# Mutational analysis of a minibinder against a nucleotidyltransferase family protein

The target is a nucleotidyltransferase family protein from Lactobacillales.

Target sequence: MDEEQLKTLLLANEPISRILTIIRDLKLSDAWLCAGTLRNFIWNYLSGKPAFDKETDIDVVFFDQTISYEKTLRIEKELQAAYPAYQWELKNQIYMHVHSPNTEPYHNSCDAIAKYPEKCTALAARINDKGKLELFLPYGLEDIVQFKVAPTPHFLADEERMRVYQQRLLKKHWQNKWPQLQFLKGD

Starting binder sequence: SNLTDEEKARIFEALFREYTVLMAQIRETRAQLRAAGGRNSPELQALLRARLRVQLAMNEIYREHFDWI

In silico complex, binder last:
Amino acid sequence: MDEEQLKTLLLANEPISRILTIIRDLKLSDAWLCAGTLRNFIWNYLSGKPAFDKETDIDVVFFDQTISYEKTLRIEKELQAAYPAYQWELKNQIYMHVHSPNTEPYHNSCDAIAKYPEKCTALAARINDKGKLELFLPYGLEDIVQFKVAPTPHFLADEERMRVYQQRLLKKHWQNKWPQLQFLKGD
Amino acid sequence: SNLTDEEKARIFEALFREYTVLMAQIRETRAQLRAAGGRNSPELQALLRARLRVQLAMNEIYREHFDWI
Repeated sequence: MDEEQLKTLLLANEPISRILTIIRDLKLSDAWLCAGTLRNFIWNYLSGKPAFDKETDIDVVFFDQTISYEKTLRIEKELQAAYPAYQWELKNQIYMHVHSPNTEPYHNSCDAIAKYPEKCTALAARINDKGKLELFLPYGLEDIVQFKVAPTPHFLADEERMRVYQQRLLKKHWQNKWPQLQFLKGD
Repeated sequence: SNLTDEEKARIFEALFREYTVLMAQIRETRAQLRAAGGRNSPELQALLRARLRVQLAMNEIYREHFDWI
């Protein structure tokens, strides 16, 4: 699977295409579908399973210093009410560095995504201003297509961040869904 | 207790401001320690413990971002 094949699969998947359109129409600054939604889609597809899993979270991020945490929760509730088929998770990235030890505030959504715990989680998609599907793949697709789980450079550089990484993997139980996963250094 | 969503959001914003102040104080304290040839002090350790308490309080109100992704 290369980048153009992934774009084709995302656009051809009716729930994903609808979700991308909903996100674009929210008109939130620097908004992306990201992380677990895309990672799980790819791993399911490569495992011969239905690519979109209705039980997965729909991870939506944006970056706007003018939108409060309360306003973000209100928008999320409106999404949940309008589109109850999906498990919306909406996060303004101006707040999210507090969950990453010794991490400075993010500059934009892509900055935050590139600093997620795993390379396989650090990916995003959106419909851009030209109406085209745009991917953000700071680490490419190599780790994901090989079922490799490895920390991003941001996490690898700090012992406290690596403890968060390891505890997160213990909580996620990804091997129950994808037994072929390979966990690289830091297990 | 039974906090409303609005009360939770206000408390989170106050904790976030406190976290931001602590981050600035930690940066300044580390810079002072480096200039003096050191890496640690009781003052830095107290700031780090305070930051951890604020972080845990924020997580108690709303789950960590990484629990979702």

All structures and binding outcomes described here are computed predictions, and none has been tested experimentally.

## Trial 1: F12I

Binding is evaluated for F12I, which is predicted to hurt it greatly. Binder Phe12, in helix 1, packs against target Tyr69 and Tyr95, whereas isoleucine reaches only Tyr69. An aromatic ring is probably needed to span both tyrosines.

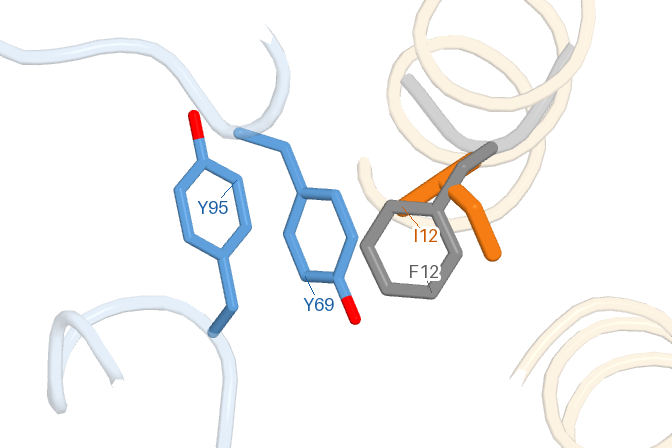
F12I beside target Tyr69 and Tyr95, with the old side chain gray, the new one orange and target residues blue. Dashes in these pictures mark polar contacts in a single prediction; the text counts only contacts that most of the models share.

## Trial 2: F16Y, Q55V, F66M

With F16Y, Q55V and F66M included, the binder is expected to fall far short of the working design. Binder Tyr16 keeps the packing on target Tyr95, His97 and Val98. In helix 2, Val55 cannot form glutamine's hydrogen bond to the target Val98 backbone, and Met66 loses phenylalanine's broad contact with target residues including His99, Pro117 and Phe155. Either loss could contribute.

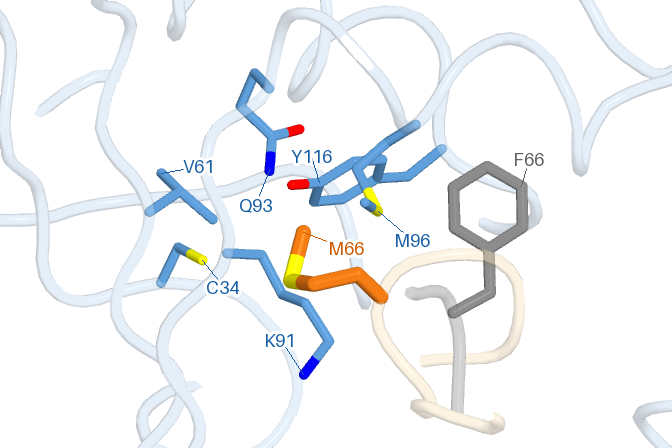
F66M near target Lys91, Met96 and Tyr116, with the old binder overlaid on the new pose.

## Trial 3: D67G

On this prediction, D67G would make binding stronger, and it enters the working design. The backbone of this binder loop residue now hydrogen-bonds to target His99 instead of Lys172. The pose shifts, and binder Arg30 gains a hydrogen bond to target Asn102. Glycine's flexibility may let the tail settle more favorably.

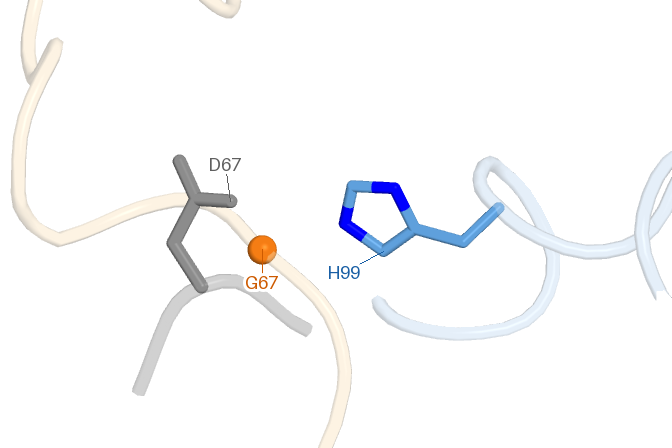
D67G beside target His99, with the old binder overlaid on the new pose.

## Trial 4: R27Y, Y62L, W68Q

The R27Y, Y62L and W68Q variant is predicted to be far less able to bind the target. Binder Tyr27 loses arginine's salt bridge to target Glu104, while Leu62 trades target Leu73 for Met96 and His99. Binder Trp68 packs on target His99, Pro117, Phe155 and Val164, a largely hydrophobic surface that the smaller, polar glutamine abandons. The three effects cannot be separated.

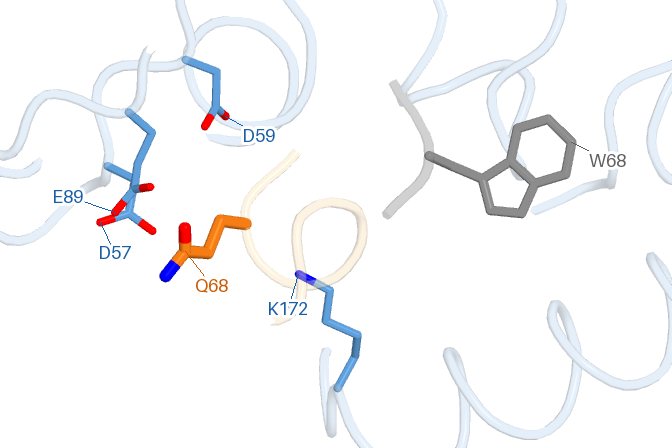
W68Q near target Asp57 and Lys172, with the old binder overlaid on the new pose.

## Trial 5: D5T, M23Q, R30K

With D5T, M23Q and R30K, modelled engagement with the target likely intensifies, and all three join the working design. Binder Thr5 packs on target Leu73, where aspartate only grazed Glu70. Binder Gln23 replaces methionine's packing on target Asn102 with hydrogen bonds to Glu104 and the Thr103 backbone, plausibly a better match for this polar loop. Binder Lys30 gives up the bond to target Asn102, but in the shifted pose binder Arg10 forms a salt bridge with target Glu70. No single mutation can be credited.

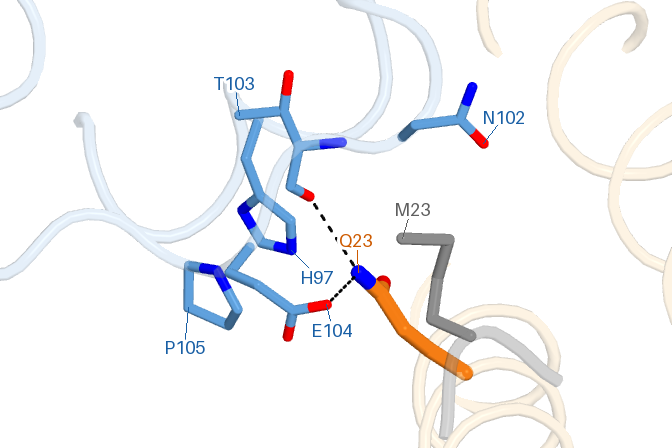
M23Q beside target Asn102, Thr103 and Glu104.

## Trial 6: Q23M, K30R, Y62F

With Q23M, K30R and Y62F, the modelled complex seems much more loosely bound. Restoring binder Met23 removes both hydrogen bonds to the target loop, and Arg30 only brushes target Asn102. In the working design, binder Tyr62 hydrogen-bonds to target Lys91 and packs on Lys91 and His99. Phenylalanine lacks the hydroxyl and keeps none of these contacts.

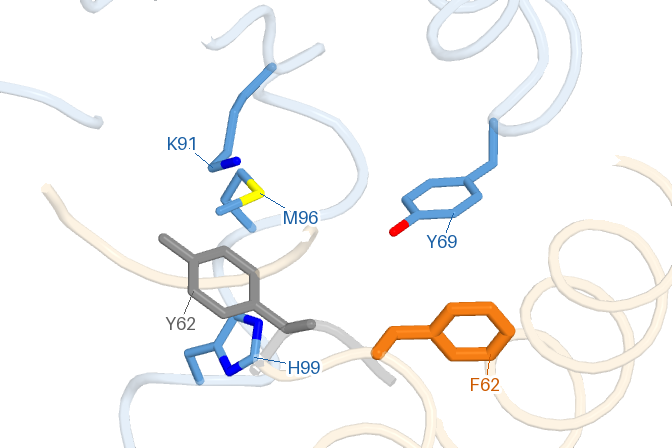
Y62F near target Tyr69, Lys91 and His99.

## Trial 7: F16Y, Q23M, M58F

Evaluating F16Y, Q23M and M58F together gives a large predicted loss of binding. Binder Tyr16 no longer reaches target His97, and Met23 again forfeits glutamine's hydrogen bonds. Binder Phe58 adds target His99 to its packing on Val98, but this apparently cannot compensate, and the pose shifts.

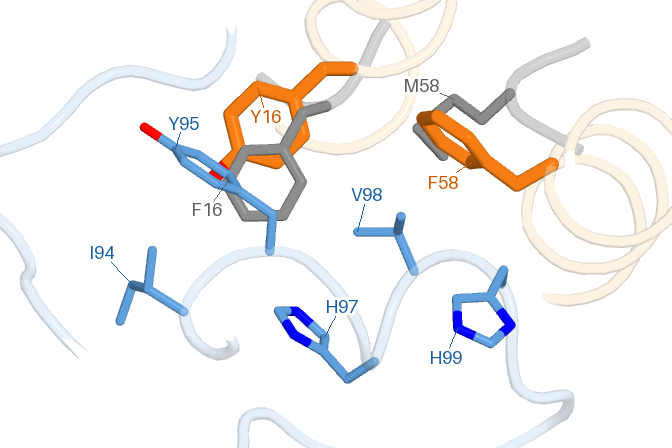
F16Y and M58F beside target Tyr95, His97, Val98 and His99.

## Trial 8: F16I, R51K, F66M

As long as F16I, R51K and F66M are included, the binder is expected to underperform the working design by a wide margin. Binder Ile16 loses target His97, and Met66 largely gives up phenylalanine's packing, now on target Glu89 and Lys91. Binder Lys51 preserves the hydrogen bond to target Asn102, so the two lost rings are the likelier causes.

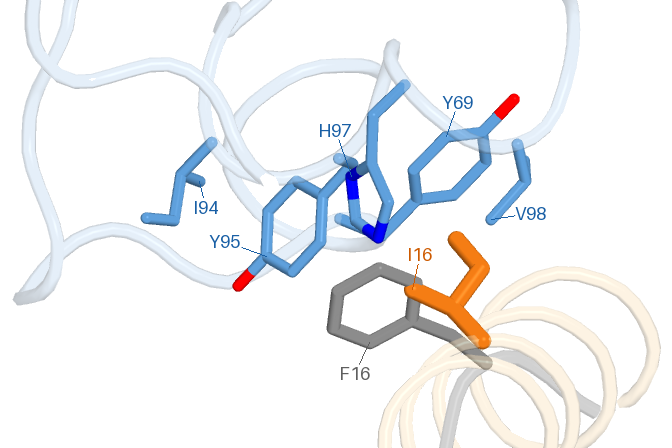
F16I beside target Tyr95, His97 and Val98.

## Trial 9: R27N, H65Y, I69D

On this prediction, R27N, H65Y and I69D would make binding far weaker. Short, neutral Asn27 loses the binder's salt bridge to target Glu104. Binder Tyr65 still packs on target Leu73 but lacks histidine's hydrogen bond to Glu76. At the binder's C-terminus, Asp69 exchanges isoleucine's contacts with target His99 and Arg168 for a salt bridge to Lys172, and lies near target Asp57, which may repel it.

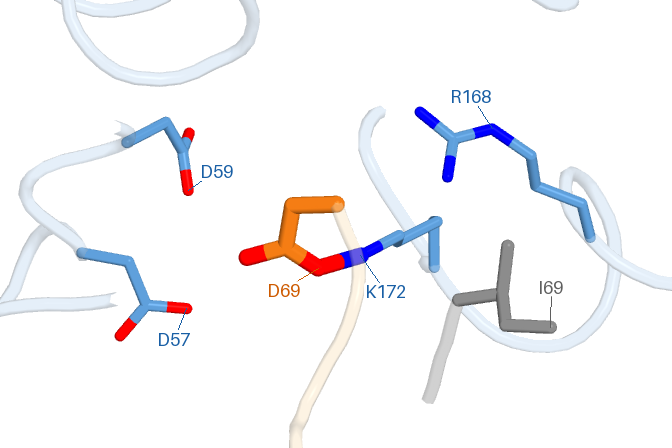
I69D near target Asp57, Arg168 and Lys172, with the old binder overlaid on the new pose.

## Trial 10: Q55L

The Q55L variant is thought, from the model, to be less able to bind the target. Leucine packs on target Val98 but cannot hydrogen-bond to its backbone as binder Gln55 does. The pose shifts, and binder Ala9 leaves target Tyr69. The hydrogen bond appears more valuable here than added hydrophobic contact.

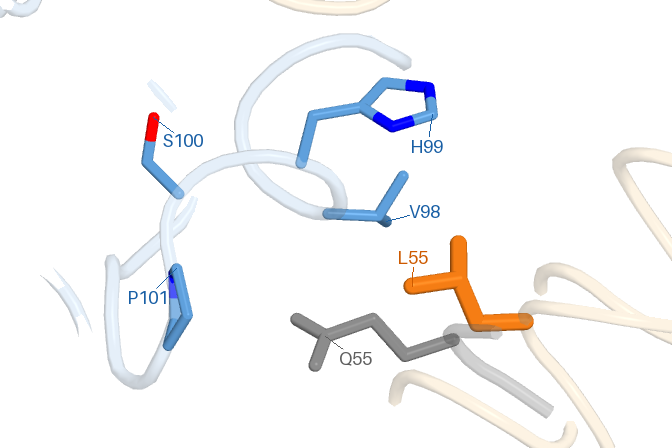
Q55L beside target Val98, His99, Ser100 and Pro101.

## Trial 11: Y19R, R51K, Y62W

With Y19R, R51K and Y62W, predicted engagement with the target fades sharply. Binder Arg19 packs on target Val98 as tyrosine does, but Lys51 this time loses the bond to target Asn102. Binder Trp62 gives up target Lys91 and His99. Like phenylalanine, it lacks the hydroxyl, suggesting that an aromatic ring alone is insufficient there.

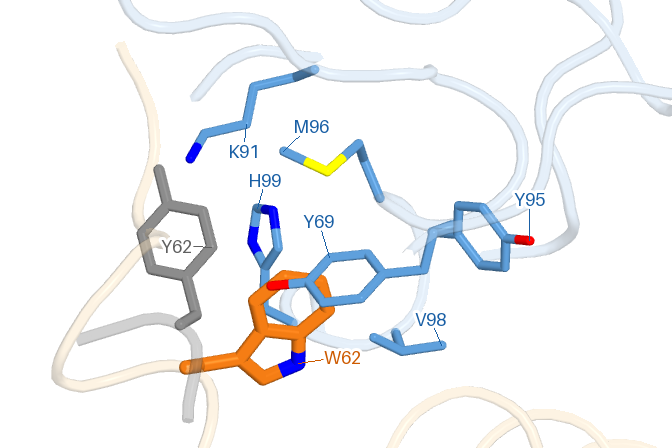
Y62W near target Tyr69, Lys91 and His99.

## Trial 12: R27N, M58W, F66N

With R27N, M58W and F66N, the predicted complex seems far more loosely bound. Binder Asn27 again lacks the salt bridge to target Glu104, and small, polar Asn66 leaves target Glu89 and scarcely meets Lys91. Binder Trp58 reaches target His99 as well as Val98, possibly at the expense of binder Phe12, which loses His99.

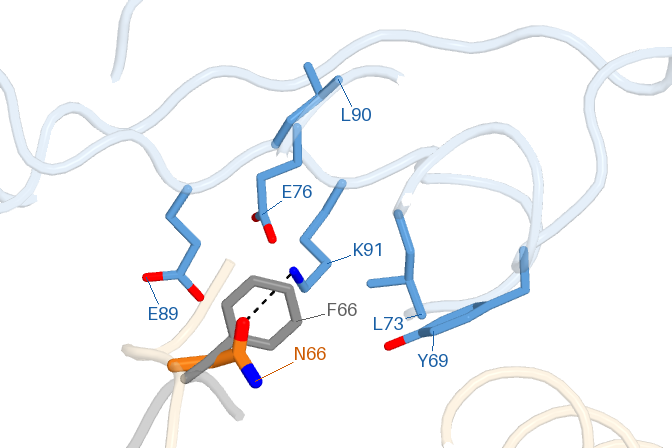
F66N near target Glu89, Leu90 and Lys91.

## Trial 13: F16Y, M58L, H65Y

Binding is evaluated for F16Y, M58L and H65Y, which together are predicted to hurt it severely. Binder Tyr16 and Leu58 keep their predecessors' partners. Binder Tyr65 leaves target Leu73 and Glu76 to pack on Lys91, Met96, His99 and Tyr116 and hydrogen-bond to Gln93 and Tyr116. These local gains do not explain the outcome, though the shifted pose breaks the salt bridge from binder Arg10 to target Glu70.

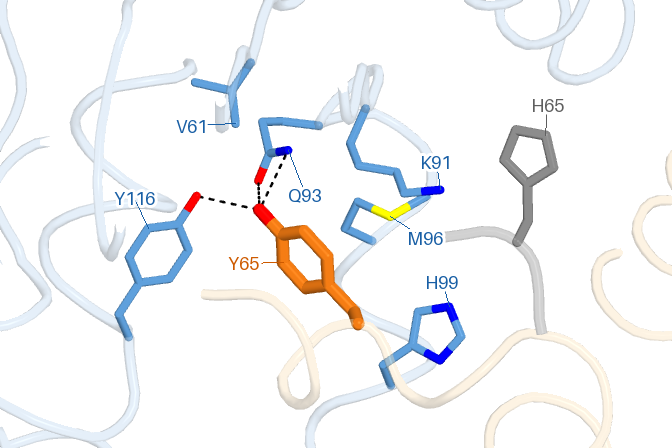
H65Y among target Lys91, Gln93, His99 and Tyr116, with the old binder overlaid on the new pose.

## Trial 14: F16Y, Q23M, H65Y

A binder carrying F16Y, Q23M and H65Y is expected to trail the working design badly. Binder Tyr16 loses target His97, Met23 cannot hydrogen-bond to the target loop, and Tyr65 leaves target Leu73 and Glu76 without finding a firm alternative. Each mutation has appeared in other unfavorable combinations, but never alone.

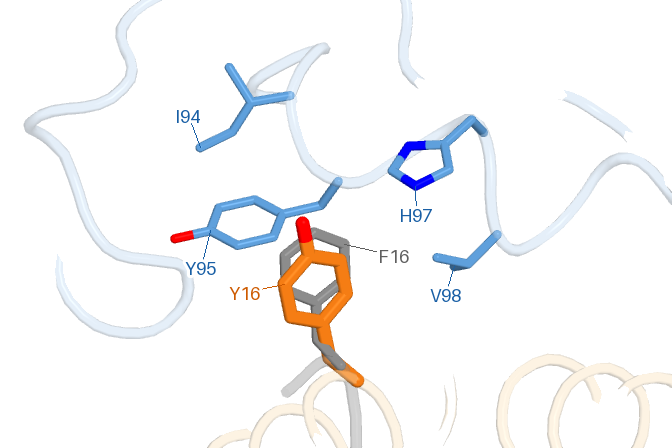
F16Y beside target Ile94, Tyr95, His97 and Val98.

## Trial 15: Q23M, Y62F, F66P

On this prediction, Q23M, Y62F and F66P would make binding much weaker. Binder Met23 and Phe62 lose their predecessors' hydrogen bonds, although Phe62 finds packing on target Tyr69 and Leu73. Binder Pro66 drops the contacts with target Glu89 and Lys91 and, lacking a backbone NH, may distort the end of helix 2.

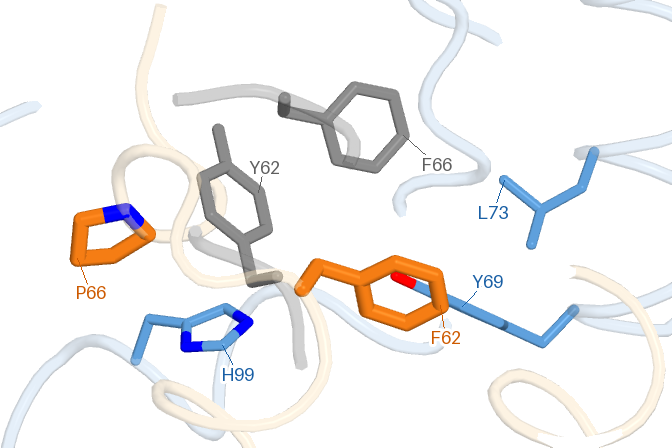
Y62F and F66P near target Tyr69, Leu73 and His99, with the old binder overlaid on the new pose.

## Trial 16: F16L

F16L is predicted to leave the binder far less able to bind the target. Binder Phe16 packs on target Tyr95, His97 and Val98, but the leucine variant yields no reliable pose, so its contacts cannot be read. This single mutation suggests that hydrophobicity alone cannot replace the ring.

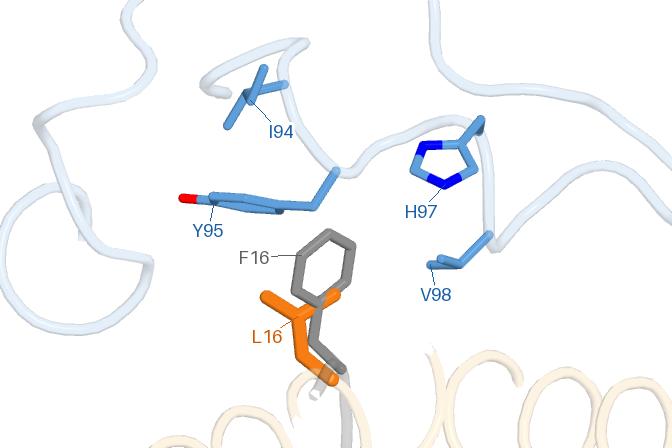
F16L with target Ile94, Tyr95, His97 and Val98.

## Trial 17: E6K, R10Y, R51N

With E6K, R10Y and R51N, modelled engagement with the target likely fades steeply. Binder Lys6 packs on target Glu70 as glutamate does, without forming a salt bridge despite its favorable charge. Binder Tyr10 loses arginine's salt bridge to that residue, and Asn51 seems too short to reach target Asn102.

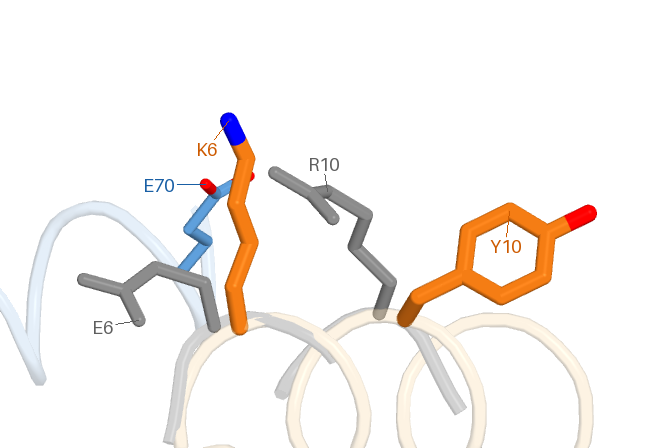
E6K and R10Y near target Glu70.

## Trial 18: Y19Q

With Y19Q, the computed complex seems much more loosely bound. Binder Gln19 still packs on target Val98, so its own contact does not explain the drop. The pose shifts, separating binder Arg10 from target Glu70 and binder Phe12 from target His99. The tyrosine ring may help hold helix 1 in position.

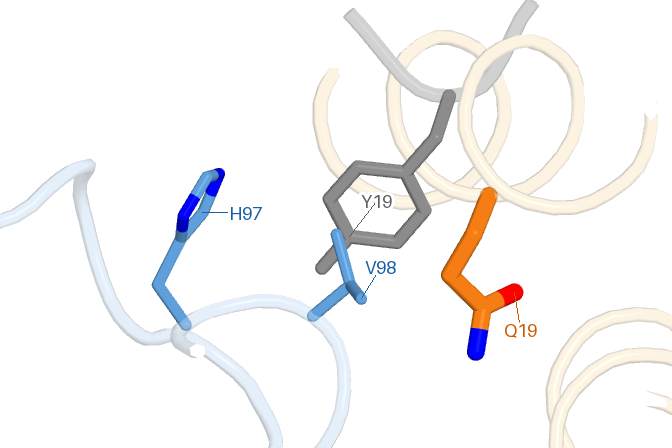
Y19Q beside target His97 and Val98.

## Final design and target preferences

The best design carries D5T, M23Q, R30K and D67G. It is predicted to bind far better than the starting design, with a confidently modelled interface.

Final binder sequence: SNLTTEEKARIFEALFREYTVLQAQIRETKAQLRAAGGRNSPELQALLRARLRVQLAMNEIYREHFGWI

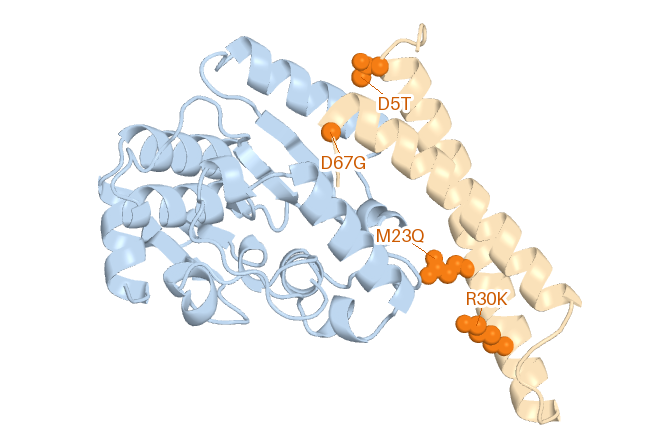
The final complex, with the target pale blue, the binder pale orange and side chains that differ from the start as orange spheres.

The predictions favor an aromatic face on binder helix 1, with Phe12, Phe16 and Tyr19 covering target Tyr69, Tyr95, His97, Val98 and His99. Single mutations also support Gln55, which hydrogen-bonds to the target Val98 backbone, and a flexible Gly67 in the binder's tail.

Evidence for the remaining positions comes from combined mutations. It favors binder Arg10 and Arg27 opposite target Glu70 and Glu104, and hydrogen-bonding Gln23 and Arg51 along the target loop from Asn102 to Glu104. Toward the binder's C-terminus, it favors Tyr62 and Phe66 against target Lys91, His65 against target Glu76, and retention of Trp68 and Ile69.

The changes to avoid, on these predictions, are removing the helix 1 rings, exchanging hydrogen-bonding side chains for purely hydrophobic ones, and neutralizing the arginines that face the target's glutamates.